# Shaping a nanobody against ribosomal protein uS19

The target was small ribosomal subunit protein uS19.

Target sequence: MPRSVKKGPIVASHLLAKIEKQKNLKNKKVIQTWSRSSTITPIFVGHKIAVYNGREHIPVYITENMVGHKLGEFSPTRTYRGHNKKDKKMQKK

Starting nanobody sequence: QVQLVESGGGLVQAGGSLRLSCAASGIILRRYTAAWYRQDPGKQRALVARIYIGDWTYYDDSVKGRFTISRDNAKNTVHLQMNSLKPEDTAVYYCNANRVPLGSNYWGQGTQVTVSS

Backbone model:
Amino acid sequence: MPRSVKKGPIVASHLLAKIEKQKNLKNKKVIQTWSRSSTITPIFVGHKIAVYNGREHIPVYITENMVGHKLGEFSPTRTYRGHNKKDKKMQKK
Amino acid sequence: QVQLVESGGGLVQAGGSLRLSCAASGIILRRYTAAWYRQDPGKQRALVARIYIGDWTYYDDSVKGRFTISRDNAKNTVHLQMNSLKPEDTAVYYCNANRVPLGSNYWGQGTQVTVSS
């Protein structure tokens, strides 16, 4: 369990720094990251983030409806097929 | 089965307050983006307020400063505190829960809010 509570999401500091650097650039570069556990915050929206899945970095364009999710949810391992997955914890409740 | 059940609607005079509640079963609501929409007679549903996973919020300009969306994770509920109500707030209010990328999108049955002058 992350220690974060309602006020403080967990975001890798290097990822946040890269986003801040390019926030106002016209031609944003793809940001590579290994931080599958970082929370997508509102400042991520509109950036392209390539998230490592254990084999390769999968590019993900960040949209508003992804806010609050973890980056790793959008860079599946080899067995994940996106279209068919439900929220795993939803199925238990 | 997943269910969202709204409550707390009713008739209230202008300037009054109401608190809407949305109770979820079959999902853990804090893992979803939750929202309140409203539908005016003859119109499409319009977003009123949204609370994202992680508790960032958004409000439509017409309700900003008057309405507050919040979660109660222990009760698995989302609330809309509606203050300084106006006749134009009269609508059916719907609770929505959404989670991407799986496309899970759930709606409640709606609760009527009527604001008289």

Every structure here was predicted, and every statement about binding was computed from those models rather than measured.

## CDR1 and CDR3

The first trial made the mutation Y32K in the nanobody's CDR1 (numbering is sequential along each chain, with no antibody scheme). The starting design could not be placed reliably on the target, so Y32 had no identifiable partners. Computed binding stayed about the same. The lysine variant also lacked a settled pose, and the starting design remained the current lead.

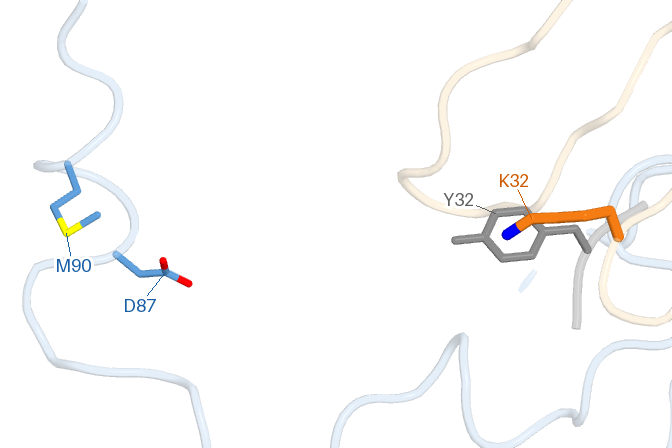
Y32K, with the old side chain in gray, the new one in orange, and target residues D87 and M90 in blue. Here and below, any dashes link polar atoms that lie close in one sampled model; the text counts only contacts that most of the models share.

Trial 2 made R99N in CDR3, replacing an arginine whose contacts were equally uncertain. Computed binding went up, and the variant became the current lead. The nanobody now had a defined pose, although N99 only grazed target H69. So faint a contact hardly explained the gain. Removing a long, positive side chain may have eased the approach to a target rich in lysine and arginine.

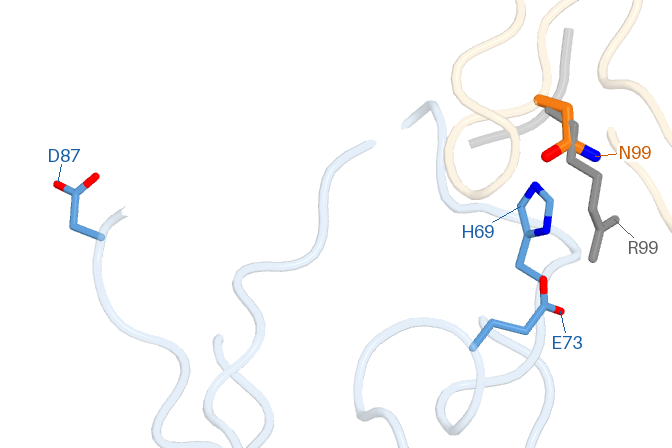
R99N, shown with target residues H69, E73 and D87.

In trial 3, P101L replaced a CDR3 proline that rested against target H69, E73 and F74. Computed binding rose, and the mutation was kept. Leucine touched the same residues, so the benefit probably came from a better fit. Its branched hydrocarbon side chain may have covered the histidine and phenylalanine rings more fully, and losing proline may also have relaxed the loop.

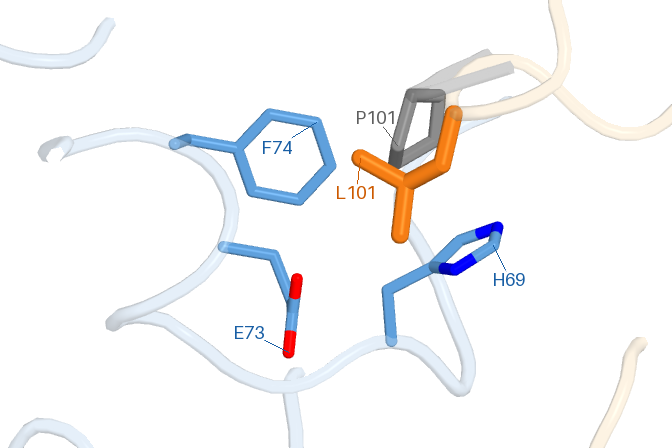
P101L beside target residues H69, E73 and F74.

## The surface around target H69

Trial 4 introduced I53G in CDR2, where isoleucine packed against target G68 and H69. Computed binding went down sharply, and the current lead was unchanged. The variant had no dependable pose. A target glycine such as G68 leaves backbone exposed for a nonpolar side chain to lie on, and the mutation likely removed that packing while loosening the binder's loop.

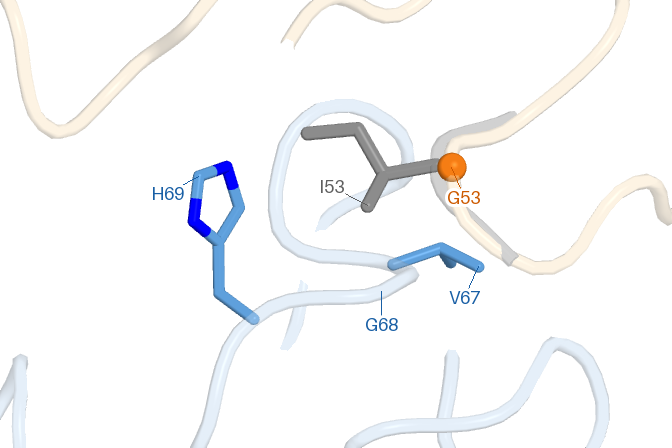
The I53G variant laid onto the earlier design's pose, with target residues V67, G68 and H69.

Trial 5 tried L101F at the leucine that contacted target H69, E73 and F74. Computed binding fell, so leucine stayed. Of those partners, phenylalanine kept only E73, while the binder's neighboring V100 picked up target H69. The larger, rigid ring apparently could not settle where leucine had, despite being hydrophobic too.

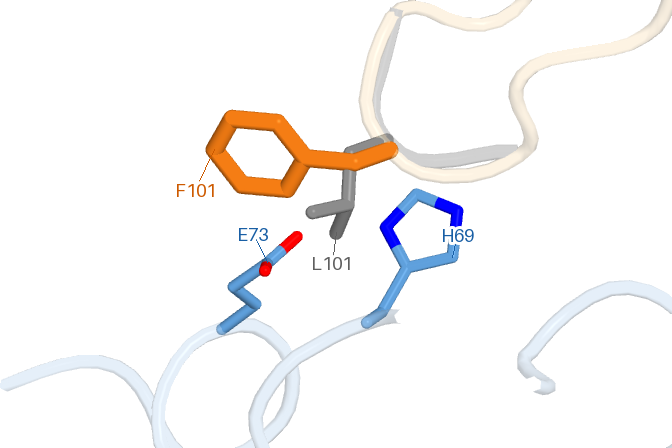
L101F with target residues H69 and E73, the old binder laid onto the new pose.

## The stretch from target E64 to G68

The mutation in trial 6 was Y52L, at a CDR2 tyrosine that hydrogen-bonded to target E64 and packed against both E64 and V67. Computed binding went down, and tyrosine was retained. Leucine preserved the packing, and binder V100 gained a contact with target M66, but the hydrogen bond disappeared. This suggested that nonpolar contact alone was not enough at position 52.

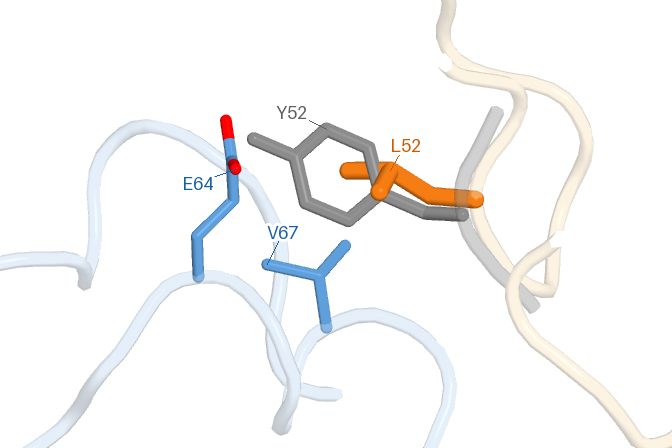
Y52L next to target residues E64 and V67.

Trial 7 made T33I in CDR1, where threonine only brushed target V67. Computed binding went up, and T33I joined R99N and P101L in the current lead. Isoleucine packed against target N65. It branches close to the backbone as threonine does but reaches farther, which plausibly closed a small gap. Even a polar residue such as asparagine offers surface for packing.

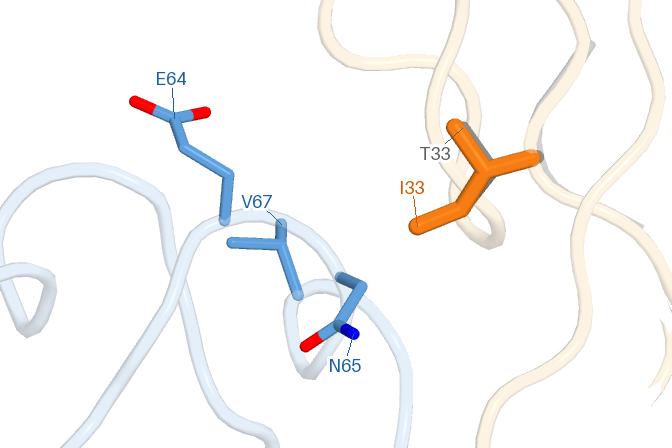
T33I among target residues E64, N65 and V67.

Trial 8 combined Y52W and I53V. The tyrosine had hydrogen-bonded to target E64 and leaned on V67, while the isoleucine had covered target G68 and H69. Computed binding dropped steeply, and neither mutation was kept. W52 still touched target V67 and made its hydrogen bond to the backbone of E64, while V53 reached only target G68. Either the altered bond or the lost packing could have been responsible.

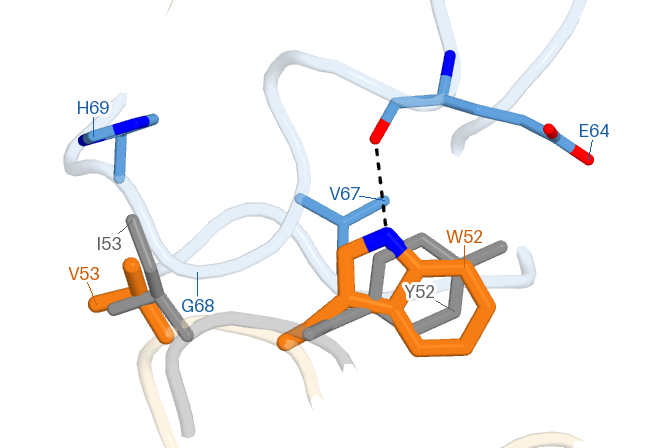
Y52W and I53V with target residues E64, V67, G68 and H69.

## The CDR2 face and the CDR3 flank

Trial 9 paired Y52L with W56F. Y52 had engaged target E64 and V67, and W56 had spread across target P9, T39, T41, P42 and V67. There was a large fall in computed binding, and the pair was discarded. No reliable pose remained. Y52L alone had cost less in an earlier lead, hinting that the smaller ring at position 56 added to the damage, although W56F was not tested alone.

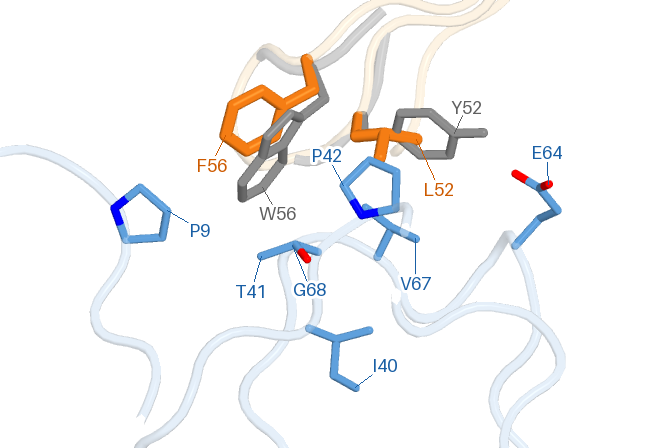
The Y52L and W56F variant laid onto the earlier design's pose, with target residues P9, I40, T41, P42, E64, V67 and G68.

Trial 10 made I53V by itself, shortening the side chain that lay on target G68 and H69. Computed binding went down, and isoleucine stayed. Valine held target G68 but lost H69, and the pose shifted, so isoleucine's extra carbon seemed to supply useful reach. The decline was smaller than in trial 8, implying that Y52W had contributed to that loss.

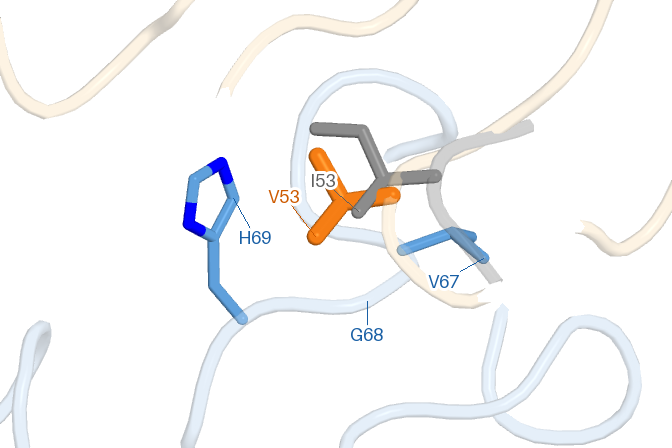
I53V facing target residues V67, G68 and H69.

In trial 11, G103K replaced a CDR3 glycine that had no consistent contact with the target. Computed binding was essentially unchanged, and the current lead kept glycine. The pose moved, but lysine found no lasting partner either. Its added length and charge probably lay outside the useful interface.

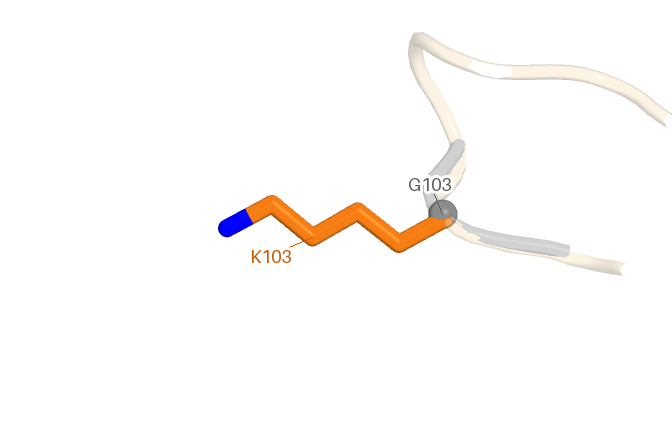
G103K, with the old binder laid onto the new pose and no target residue near enough to draw.

Trial 12 tested W56I, at the tryptophan spanning target P9, T39, T41, P42 and V67. Computed binding went down a long way, and the mutation was dropped. Isoleucine touched only target P42. Tryptophan's broad, flat rings suit packing against prolines and threonines, and a compact aliphatic side chain was probably unable to bridge so wide a patch.

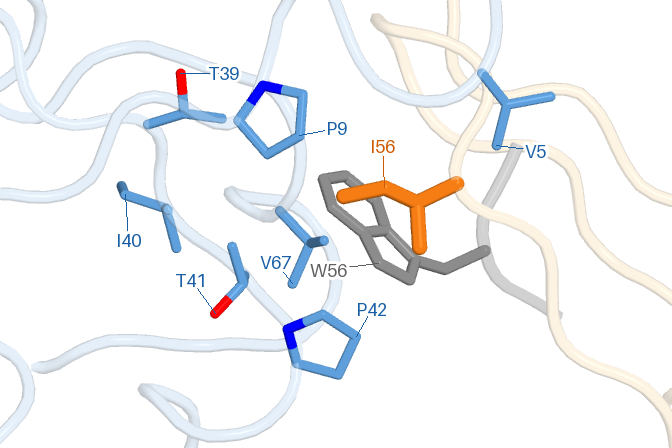
W56I with target residues V5, P9, T39, I40, T41, P42 and V67.

## Opposite target E64 and N65

Trial 13 brought together Y58K in CDR2 and S104A in CDR3. Neither original residue had a stable contact with the target. Computed binding went up, and both mutations entered the current lead. K58 formed a salt bridge with target E64, whereas A104 still had no steady partner. The new charge pair offered a plausible explanation, but neither mutation was tried separately, so the gain could be assigned only to the two together.

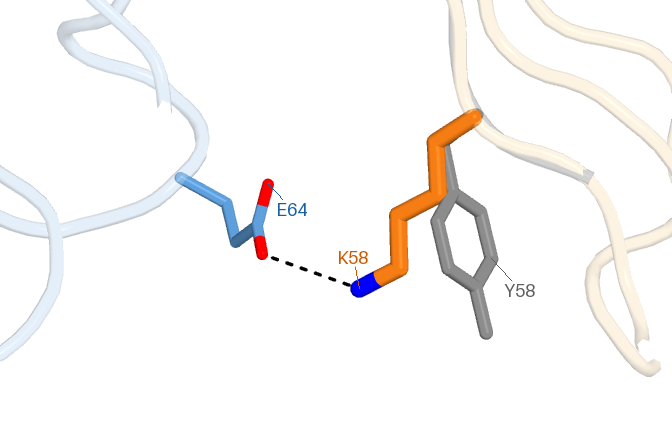
Y58K and target residue E64.

Trial 14 made I33F at the isoleucine that packed on target N65. Computed binding declined, leaving isoleucine in place. Phenylalanine touched target E64 as well as N65, so a wider contact did not mean a better one. The ring may have crowded target E64, which also served as a polar partner for CDR2. Of the three residues compared here, the one of intermediate size fared best.

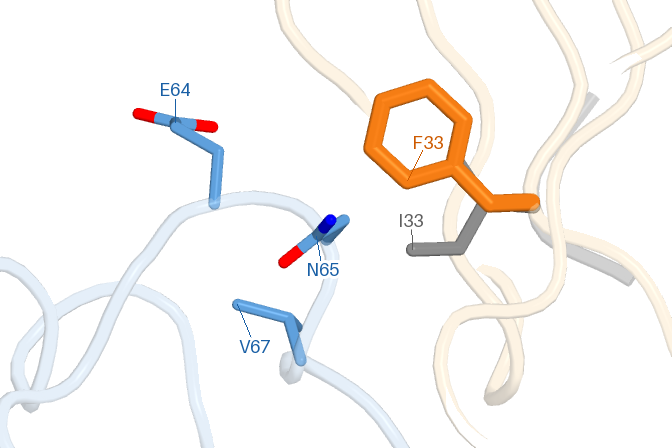
I33F alongside target residues E64, N65 and V67.

## The packing residues of CDR2 and CDR3

Trial 15 combined I53L and W56F. In the current lead, I53 lay against target G68 and H69, and W56 against target T39, T41 and P42. Computed binding fell heavily, and both mutations were left behind. L53 kept the same partners, while F56 held target T41 and P42, lost T39 and gained P9. These modest changes did not readily explain so large a loss. Different branching, a smaller ring or both may have loosened the fit.

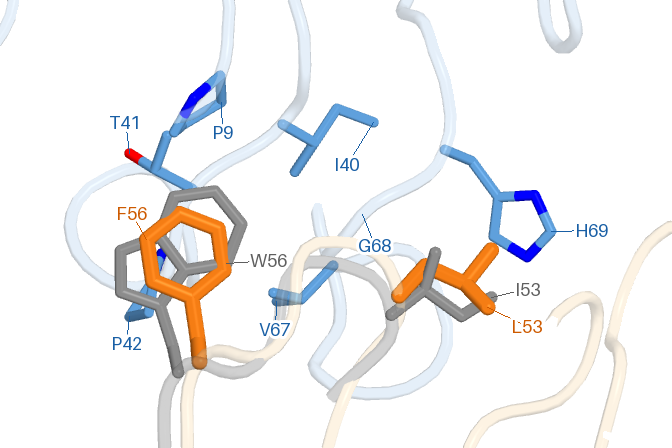
I53L and W56F with target residues P9, I40, T41, P42, V67, G68 and H69.

In trial 16, I53Q put a polar amide in place of the isoleucine covering target G68 and H69. Computed binding went down sharply, and the current lead stood. Glutamine merely skimmed target G68 and lost H69. Length alone was evidently insufficient: the site seemed to prefer isoleucine's shape and nonpolar surface to a flexible side chain that is costly to remove from water.

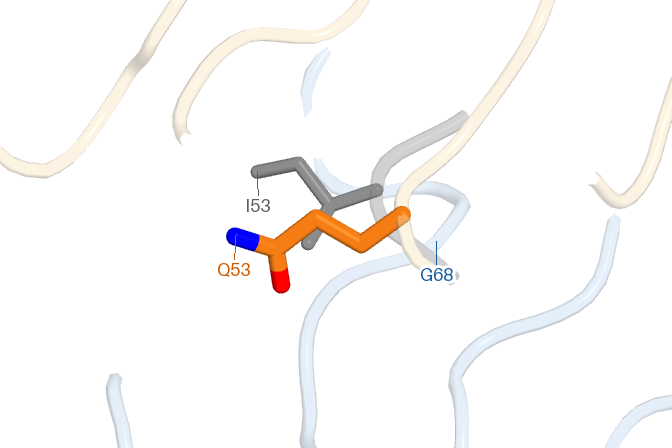
I53Q near target residue G68, the old binder laid onto the new pose.

Trial 17 made L101I, changing the branching of the side chain that met target H69, E73 and F74. Computed binding held about level, and leucine was retained. Isoleucine reached the same target residues. This site appeared to accept either medium-sized aliphatic shape, whereas proline and phenylalanine had suited it less well.

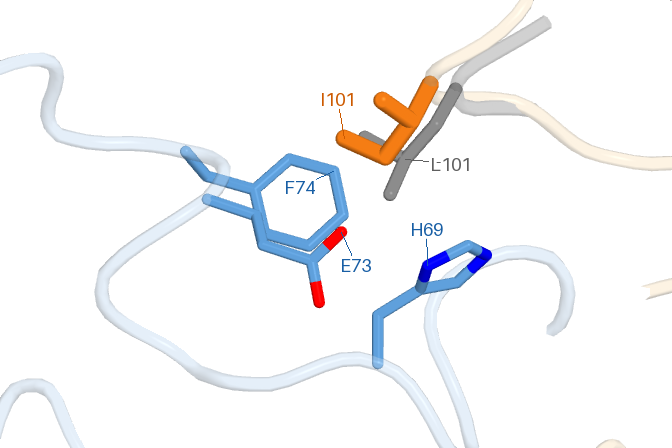
L101I against target residues H69, E73 and F74.

## The whole interface

The best design overall came from trial 13 and carried T33I, Y58K, R99N, P101L and S104A. Its computed binding was far above that of the starting nanobody, and its interface was predicted with confidence.

Final nanobody sequence: QVQLVESGGGLVQAGGSLRLSCAASGIILRRYIAAWYRQDPGKQRALVARIYIGDWTKYDDSVKGRFTISRDNAKNTVHLQMNSLKPEDTAVYYCNANNVLLGANYWGQGTQVTVSS

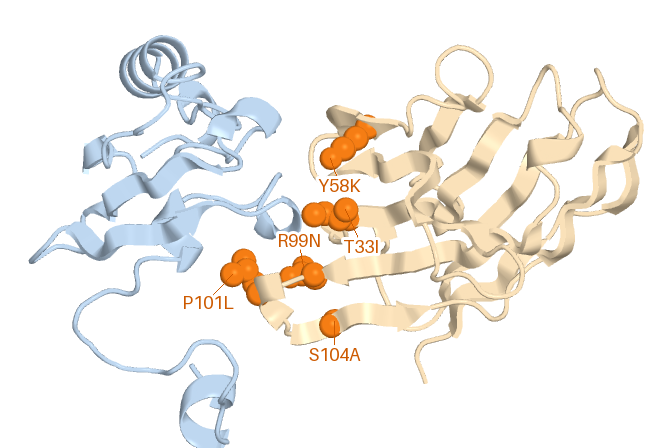
The final complex, with the target in pale blue, the binder in pale orange and the side chains that differ from the start as orange spheres.

The predictions favored a binder that surrounded target E64 with polar partners. Binder R50, which was never varied, and K58 formed salt bridges to it, while Y52 supplied a hydrogen bond and also packed on target P42 and V67. The value of positive charge seemed to depend on placement: lysine at binder position 32 or 103 made little difference, and asparagine was preferred to arginine at 99.

Around that polar center, the models favored closely fitted packing. In CDR2, this meant the broad rings of W56 over target T39, T41 and P42, and I53 across target G68 and H69. In CDR1, it meant a medium-sized isoleucine at 33 against target N65. In CDR3, the unchanged V100 met target N65, M66 and F74, while leucine or isoleucine at 101 covered target H69, E73 and F74.

The predictions argued against shortening binder I53 or making it polar, trading W56 for a smaller side chain, replacing Y52 with leucine or tryptophan, and putting a bulky phenylalanine at 33 or 101. Even conservative pairs of mutations among positions 52, 53 and 56 sharply lowered computed binding, so the favored design kept those residues intact and added contacts around them.